The target was the ribosomal processing cysteine protease Prp from Lactobacillaceae.

Target sequence: MIHANIIRNGKVIEGFDITGHAGFAKAGEDIVCAAVSVLAINTINTLEKLLKQKFELVEDQKNGGLLQVALSDEGRNNPAVQLILSSLELGLRDVEQSYPKYIKTNIN

Starting nanobody: EVQLVESGGGVVQPGGSLRLSCAASGFTSDRGIMYWYRQAAGIERELIARIFFRGITSYVDSVKGRFTISRDNSENTMYLQMNSLRAEDTGLYYCAKRDLSEVGGNEEIWGQGTLVTVSS

Here is the predicted structure of the unmutated complex.
Amino acid sequence: MIHANIIRNGKVIEGFDITGHAGFAKAGEDIVCAAVSVLAINTINTLEKLLKQKFELVEDQKNGGLLQVALSDEGRNNPAVQLILSSLELGLRDVEQSYPKYIKTNIN
Amino acid sequence: EVQLVESGGGVVQPGGSLRLSCAASGFTSDRGIMYWYRQAAGIERELIARIFFRGITSYVDSVKGRFTISRDNSENTMYLQMNSLRAEDTGLYYCAKRDLSEVGGNEEIWGQGTLVTVSS
Repeated sequence: MIHANIIRNGKVIEGFDITGHAGFAKAGEDIVCAAVSVLAINTINTLEKLLKQKFELVEDQKNGGLLQVALSDEGRNNPAVQLILSSLELGLRDVEQSYPKYIKTNIN
Repeated sequence: EVQLVESGGGVVQPGGSLRLSCAASGFTSDRGIMYWYRQAAGIERELIARIFFRGITSYVDSVKGRFTISRDNSENTMYLQMNSLRAEDTGLYYCAKRDLSEVGGNEEIWGQGTLVTVSS
């Protein structure tokens, strides 16, 4: 199962992490893992390349899959950054609605 | 066996300082996010601070500027430096971590708590 966690302080999103594997199909054929990966990568690229944000990023696929993002104070106070992360949450919940046995989205 | 053990609580006067420790065992990396929570009598446990996987920190407004979270990976220990303590800071202080290992399945691990009393 994929675990997605949206990390909040009140109404402010401070980061997110995504861990695990969906187990829907074999690696390379898992459409749930592919959907989550596209959402996460597009979010990271938007933050970095379009919004020019600096943030902590950790990525490790070998130990059960791991992706972690932590925003700086600038990103926490940037309305466009907050909207993009809210959009990520929306997308992850839409995938969860379609594949509830393979992904869970939590607020932390 | 993953365990967290808090220490450093005690009785202190308003304006005083305390340093809490959270000793971790059974962890193989510093990949997770670590947290400090507190619980006053009759109130639900509240988040007060967190430290992210590469050292970015965040604080709730009520402690910002007074409390500092830090981590010493060589000693596998997290700290909370509490300065300018107020009566409303009285409570039981817990540390917590999410276990992000495949074996642990992204579950929260909690310490038993250490008591901080701020009174004149």

Every structure and outcome here was predicted by computer, and nothing was measured in a laboratory.

## Variant 1: G32S

Gly32, in the binder's CDR1, only grazed target Gln68. With serine there, the variant ranked about level with the parent (the best design so far), which was retained. Ser32 found no lasting partner, so its hydroxyl apparently added little.

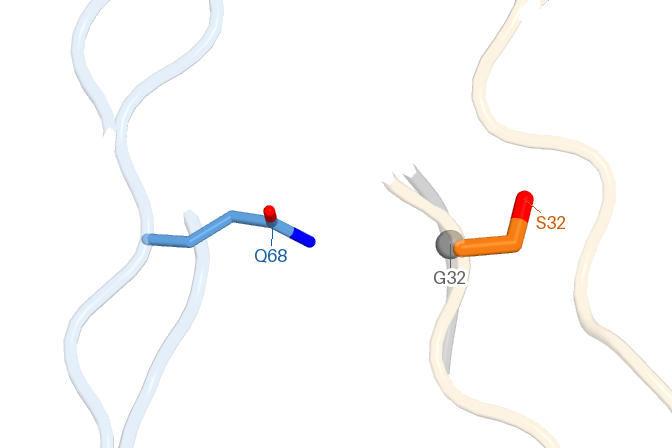
G32S beside target Gln68, with the old side chain gray, the new one orange and target residues blue. Here and below, any dashes link polar atoms that lie close in one sampled model; the text goes by what most predictions agree on, which may be fewer bonds.

## Variant 2: R50M/T57W

In CDR2, Arg50 lay against target Ile7, hydrogen-bonded to the Arg8 backbone and formed a salt bridge with Glu14. Binder Thr57 bonded through its backbone to target Arg76. The pair ranked far lower and was dropped. The binder could not be placed reliably. Lost charge at 50 or added bulk at 57 could each have been responsible.

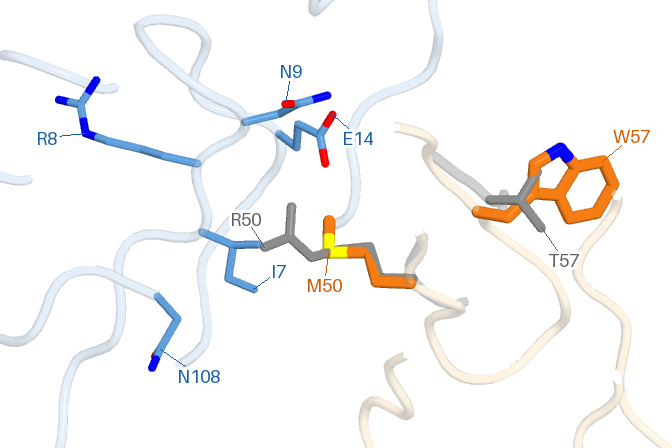
R50M/T57W laid onto the parent's pose, with target Ile7, Arg8, Asn9, Glu14 and Asn108.

## Variant 3: T57A

This replacement trimmed Thr57, whose contact was the backbone hydrogen bond to target Arg76. It was predicted to boost binding, and the variant became the parent. Ala57 kept the bond, which needs no side-chain atoms, but the contacts did not explain the gain.

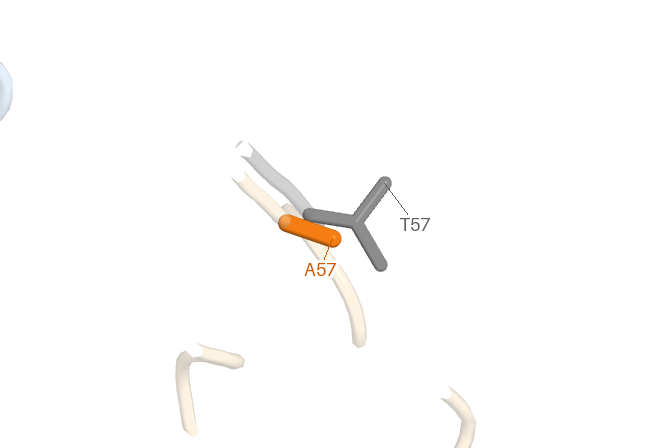
T57A, with no target residue near enough to draw.

## Variant 4: F53L/G55H

Within CDR2, Phe53 rested on target Val58, and Gly55 brushed target Glu56. Predicted binding diminished sharply, so neither replacement was kept. No dependable pose emerged. Leucine may have covered the valine less well, or histidine may have strained a loop that relied on glycine's flexibility.

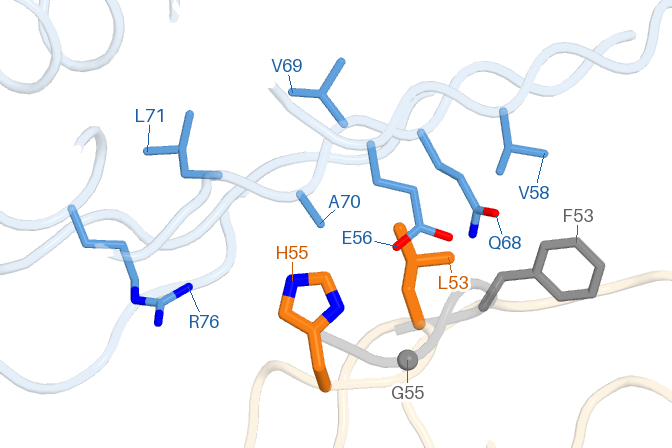
F53L/G55H near target Glu56, Val58, Gln68 and Ala70.

## Variant 5: I56T

Ile56 of CDR2 leaned on target Glu56 and Ala70 and made a backbone hydrogen bond to that glutamate. The threonine variant ranked higher and was carried forward. Thr56 kept the backbone bond and the Ala70 contact while adding a side-chain hydrogen bond to Glu56. A hydroxyl probably suited the neighboring carboxylate better than a hydrocarbon did. Nearby, binder Phe53 gained a backbone bond to Glu56, while binder Tyr59 lost its bond to target Asn9.

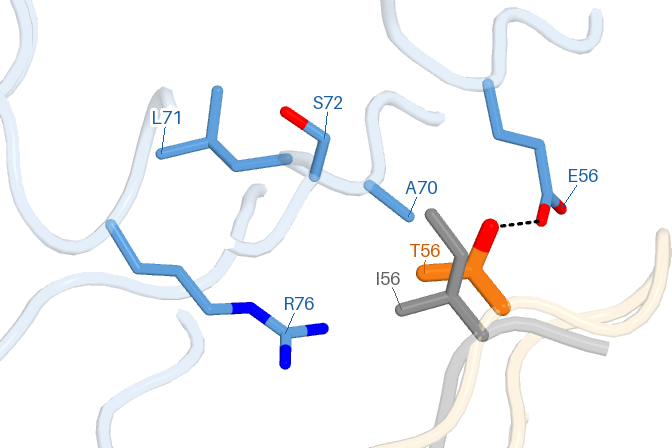
I56T among target Glu56, Ala70, Leu71, Ser72 and Arg76.

## Variant 6: A57W

Ala57 held target Arg76 through its backbone alone. Tryptophan in its place ranked far lower, and alanine stayed. The complex could no longer be modelled with confidence, suggesting that the indole ring lacked room. Trp57 might therefore have been enough to account for the R50M/T57W result.

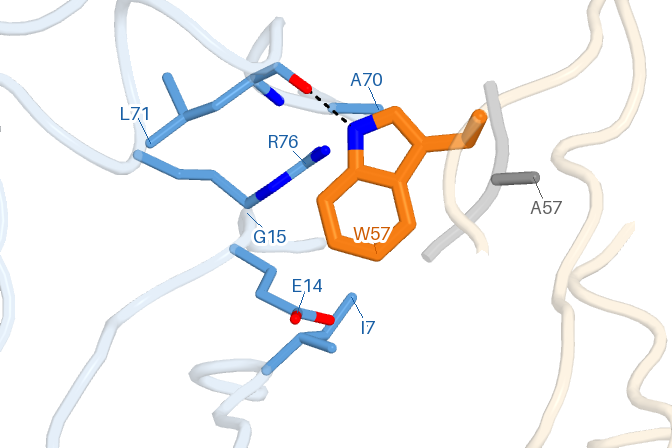
A57W near target Ile7, Glu14, Ala70 and Arg76.

## Variant 7: R50K

Lysine replaced the arginine that engaged target Ile7, the Arg8 backbone and Glu14. The ranking hardly moved, and the parent stood. Lys50 reproduced these interactions, although binder Arg98 lost its contacts with target Asn5 and Asp17. Either long, positively charged side chain seemed able to serve at 50.

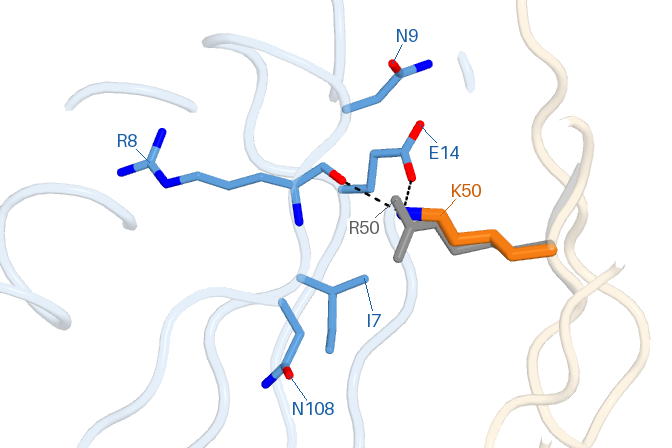
R50K with target Ile7, Arg8, Asn9, Glu14 and Asn108.

## Variant 8: E102Y/N106Y

In CDR3, Glu102 skimmed target Asn63, while binder Asn106 touched target His3 and hydrogen-bonded to Asn5 and Thr19. Together the tyrosines were predicted to diminish binding greatly and were discarded. Tyr102 had no stable contact, and Tyr106 kept His3 without the hydrogen bonds. Losing the small amide's bonds was a plausible cause, though neither replacement was tried alone.

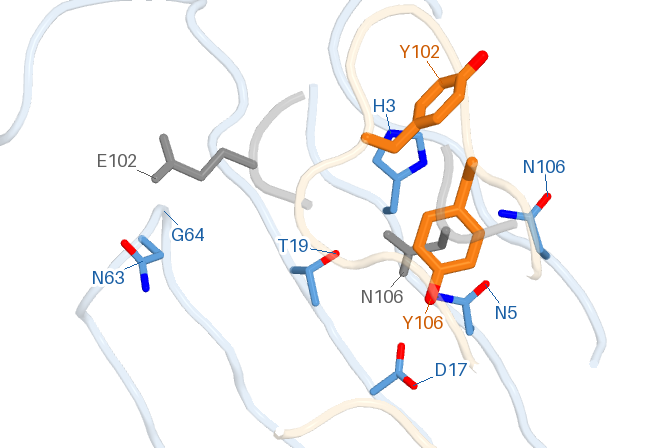
E102Y/N106Y near target His3, Asn5, Asp17, Thr19 and Asn63.

## Variant 9: R54I/S58R

Arg54 of CDR2 lay across target Glu56 and Val58, with a backbone bond to the former. Binder Ser58 hydrogen-bonded to target Glu14. This variant ranked far below the parent and was set aside. Its placement was uncertain. Branched isoleucine may have distorted the loop, or arginine may have been too long for the serine's site despite its complementary charge.

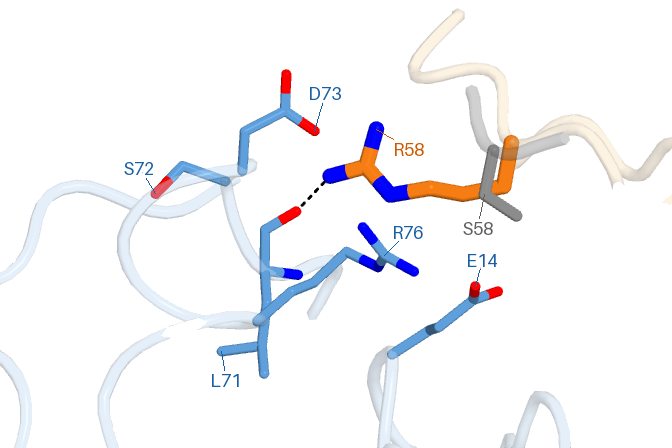
S58R with target Glu14, Leu71, Ser72, Asp73 and Arg76.

## Variant 10: T28S

Thr28 in CDR1 made only glancing contact with target Asn63. Removing its methyl group sent the variant far lower in rank, so threonine remained. Ser28 had no persistent contact. Binder Arg31 and Phe52 lost interactions with target Gln68, while contacts formed with target Glu14 and Asp17. An indirect shift of the loops was possible, but the contacts at 28 did not explain so large a drop.

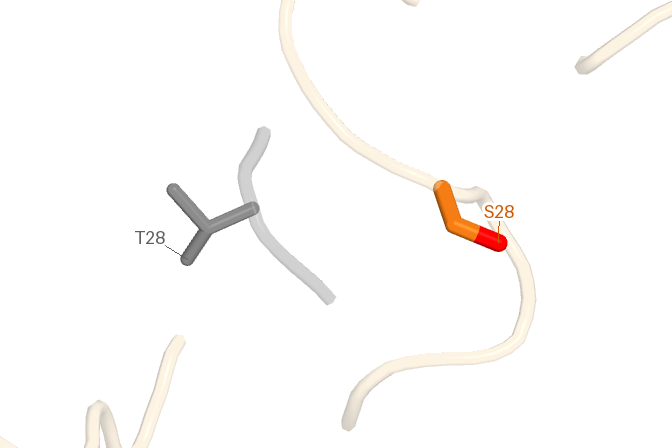
T28S, with the old binder laid onto the new pose and no target residue close enough to draw.

## Variant 11: T56H

Binder Thr56 touched target Ala70 and bonded to Glu56 through both backbone and hydroxyl. Histidine was predicted to diminish binding steeply and was not adopted. His56 preserved the backbone bond and the Ala70 contact but lacked the side-chain bond. Polarity alone seemed insufficient, perhaps because the larger ring could not put a donor where the hydroxyl had been.

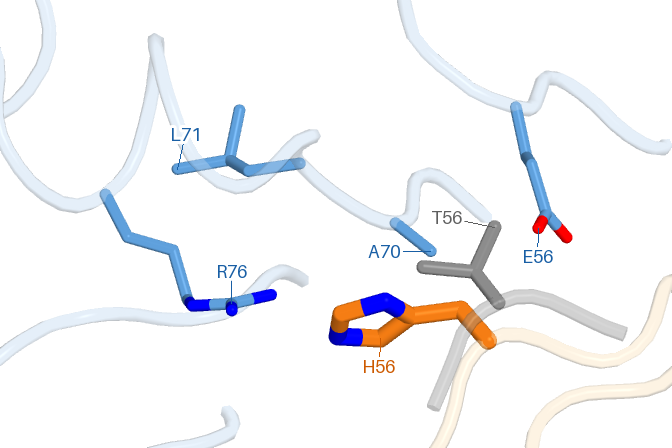
T56H beside target Glu56, Ala70, Leu71 and Arg76.

## Variant 12: R54W/T56M

Binder Arg54 and Thr56 both bonded to target Glu56, and they touched Val58 and Ala70, respectively. The double replacement ranked far lower, leaving the parent in place. No trustworthy arrangement was found. Methionine could not supply threonine's hydroxyl, but a bulky, uncharged tryptophan beside the glutamate may also have contributed.

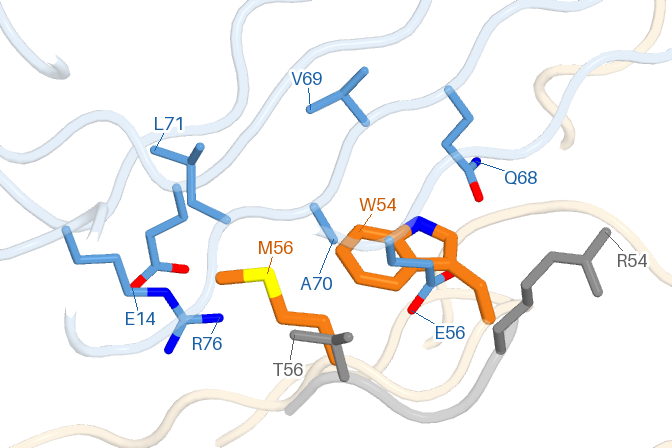
R54W/T56M laid onto the parent's pose, near target Glu56, Gln68, Ala70 and Arg76.

## Variant 13: L100Y

Leu100 of CDR3 sat against target Thr19 and Leu66. Tyrosine left predicted binding essentially unchanged, and leucine was retained. Tyr100 kept those contacts and added hydrogen bonds to target Asp17 and Gln68. New polar bonds must repay the cost of displacing water, which may be why these brought no net benefit.

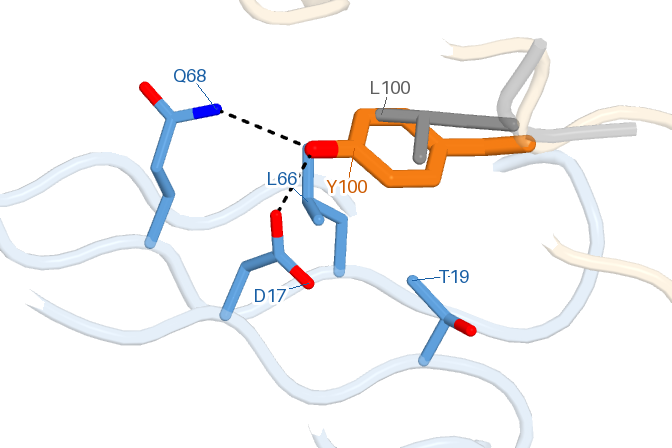
L100Y with target Asp17, Thr19, Leu66 and Gln68.

## Variant 14: R31S

From CDR1, Arg31 formed a salt bridge with target Asp60, lay along Leu66 and made a backbone bond to Gln68. Serine ranked far lower and was rejected. The binder adopted another pose, with Ser31 bonding to target Glu56 and Arg76. Arginine's reach and charge had probably helped fix the parent's orientation.

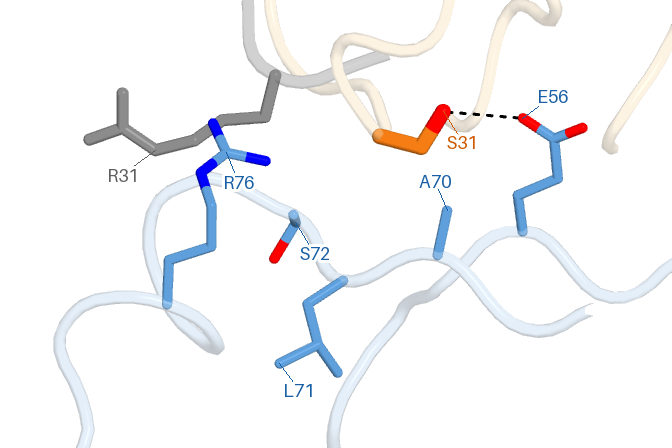
R31S, with the old binder laid onto the new pose, near target Glu56, Ala70 and Arg76.

## Variant 15: F52W/G104S

Phe52 in CDR2 covered target Ile7, Gln68 and Ala70, while Gly104 in CDR3 scarcely reached target His3. The pair was predicted to boost binding and gave the new parent. Trp52 contacted target Ile7, Glu14 and Ala70, whereas Ser104 had no steady partner. The broader ring may have fitted this partly hydrophobic patch better, but serine could have altered its own loop, so the gain belonged to the pair.

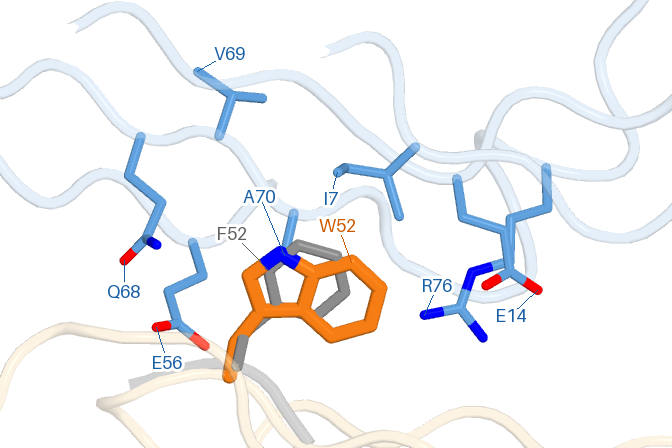
F52W near target Ile7, Glu14, Gln68 and Ala70.

## Variant 16: R50N

Arg50 still engaged target Ile7, the Arg8 backbone and Glu14. With asparagine, the variant ranked far lower and went no further. The pose changed, and Asn50 bonded to target Gln68. Since lysine had been tolerated, the likely deficit was length, positive charge or both.

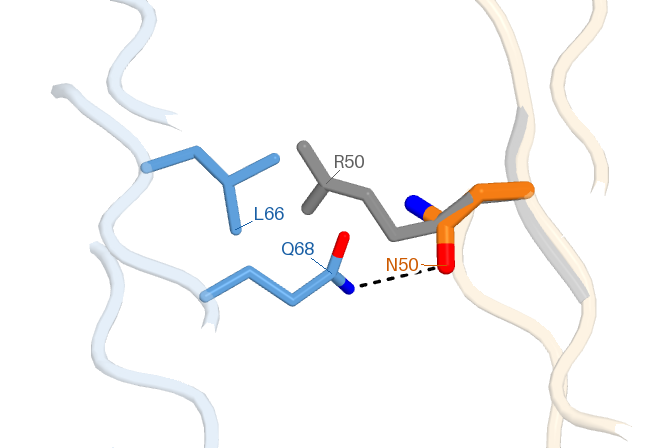
R50N, with the old binder laid onto the new pose, beside target Leu66 and Gln68.

## Variant 17: T56I

This replacement restored the starting isoleucine where Thr56 bonded to target Glu56 and touched Ala70. Predicted binding diminished greatly, so threonine stayed. Ile56 still touched both residues but made no hydrogen bond to the glutamate, and binder Phe53 lost target Val58. As with histidine, the result pointed to the value of threonine's hydroxyl.

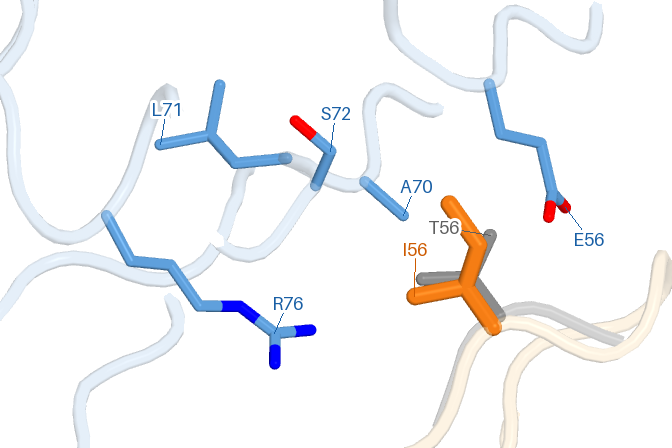
T56I among target Glu56, Ala70, Leu71, Ser72 and Arg76.

## The resulting design

The best design was variant 15, carrying F52W/I56T/T57A/G104S. It ranked far higher than the starting nanobody, and its interface was predicted with confidence.

Final sequence: EVQLVESGGGVVQPGGSLRLSCAASGFTSDRGIMYWYRQAAGIERELIARIWFRGTASYVDSVKGRFTISRDNSENTMYLQMNSLRAEDTGLYYCAKRDLSEVSGNEEIWGQGTLVTVSS

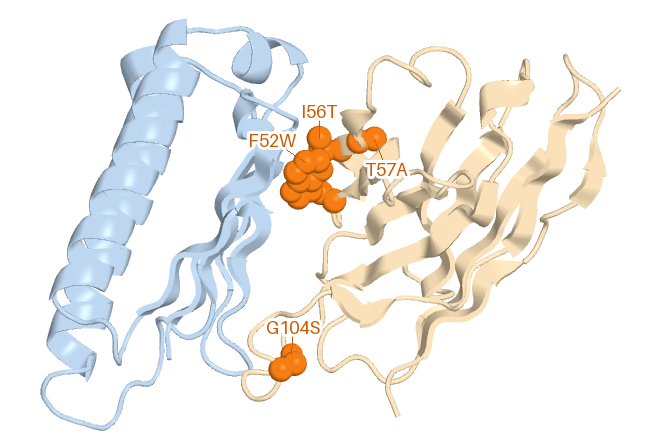
The final complex, with the target pale blue, the binder pale orange and side chains that differ from the start as orange spheres.

The predictions favored an interface carried mainly by CDR2 against the target's strands. They preferred a long, positive side chain at binder position 50 for target Glu14, an aromatic ring at 52 over target Ile7 and Ala70, threonine at 56 for target Glu56, and a small alanine at 57, whose backbone met target Arg76. In CDR1 they favored Arg31 opposite target Asp60 and, for unclear reasons, Thr28.

Binder Phe53, Arg54, Ser58 and Asn106 also contacted the target and seemed worth keeping, although they were changed only in paired replacements. In CDR3, Arg98 paired with target Asp17 but was never varied, and position 100 accepted leucine or tyrosine. The changes to avoid, by these predictions, were short neutral residues at 31 or 50, a bulky ring at 57, and loss of the hydroxyl at 56.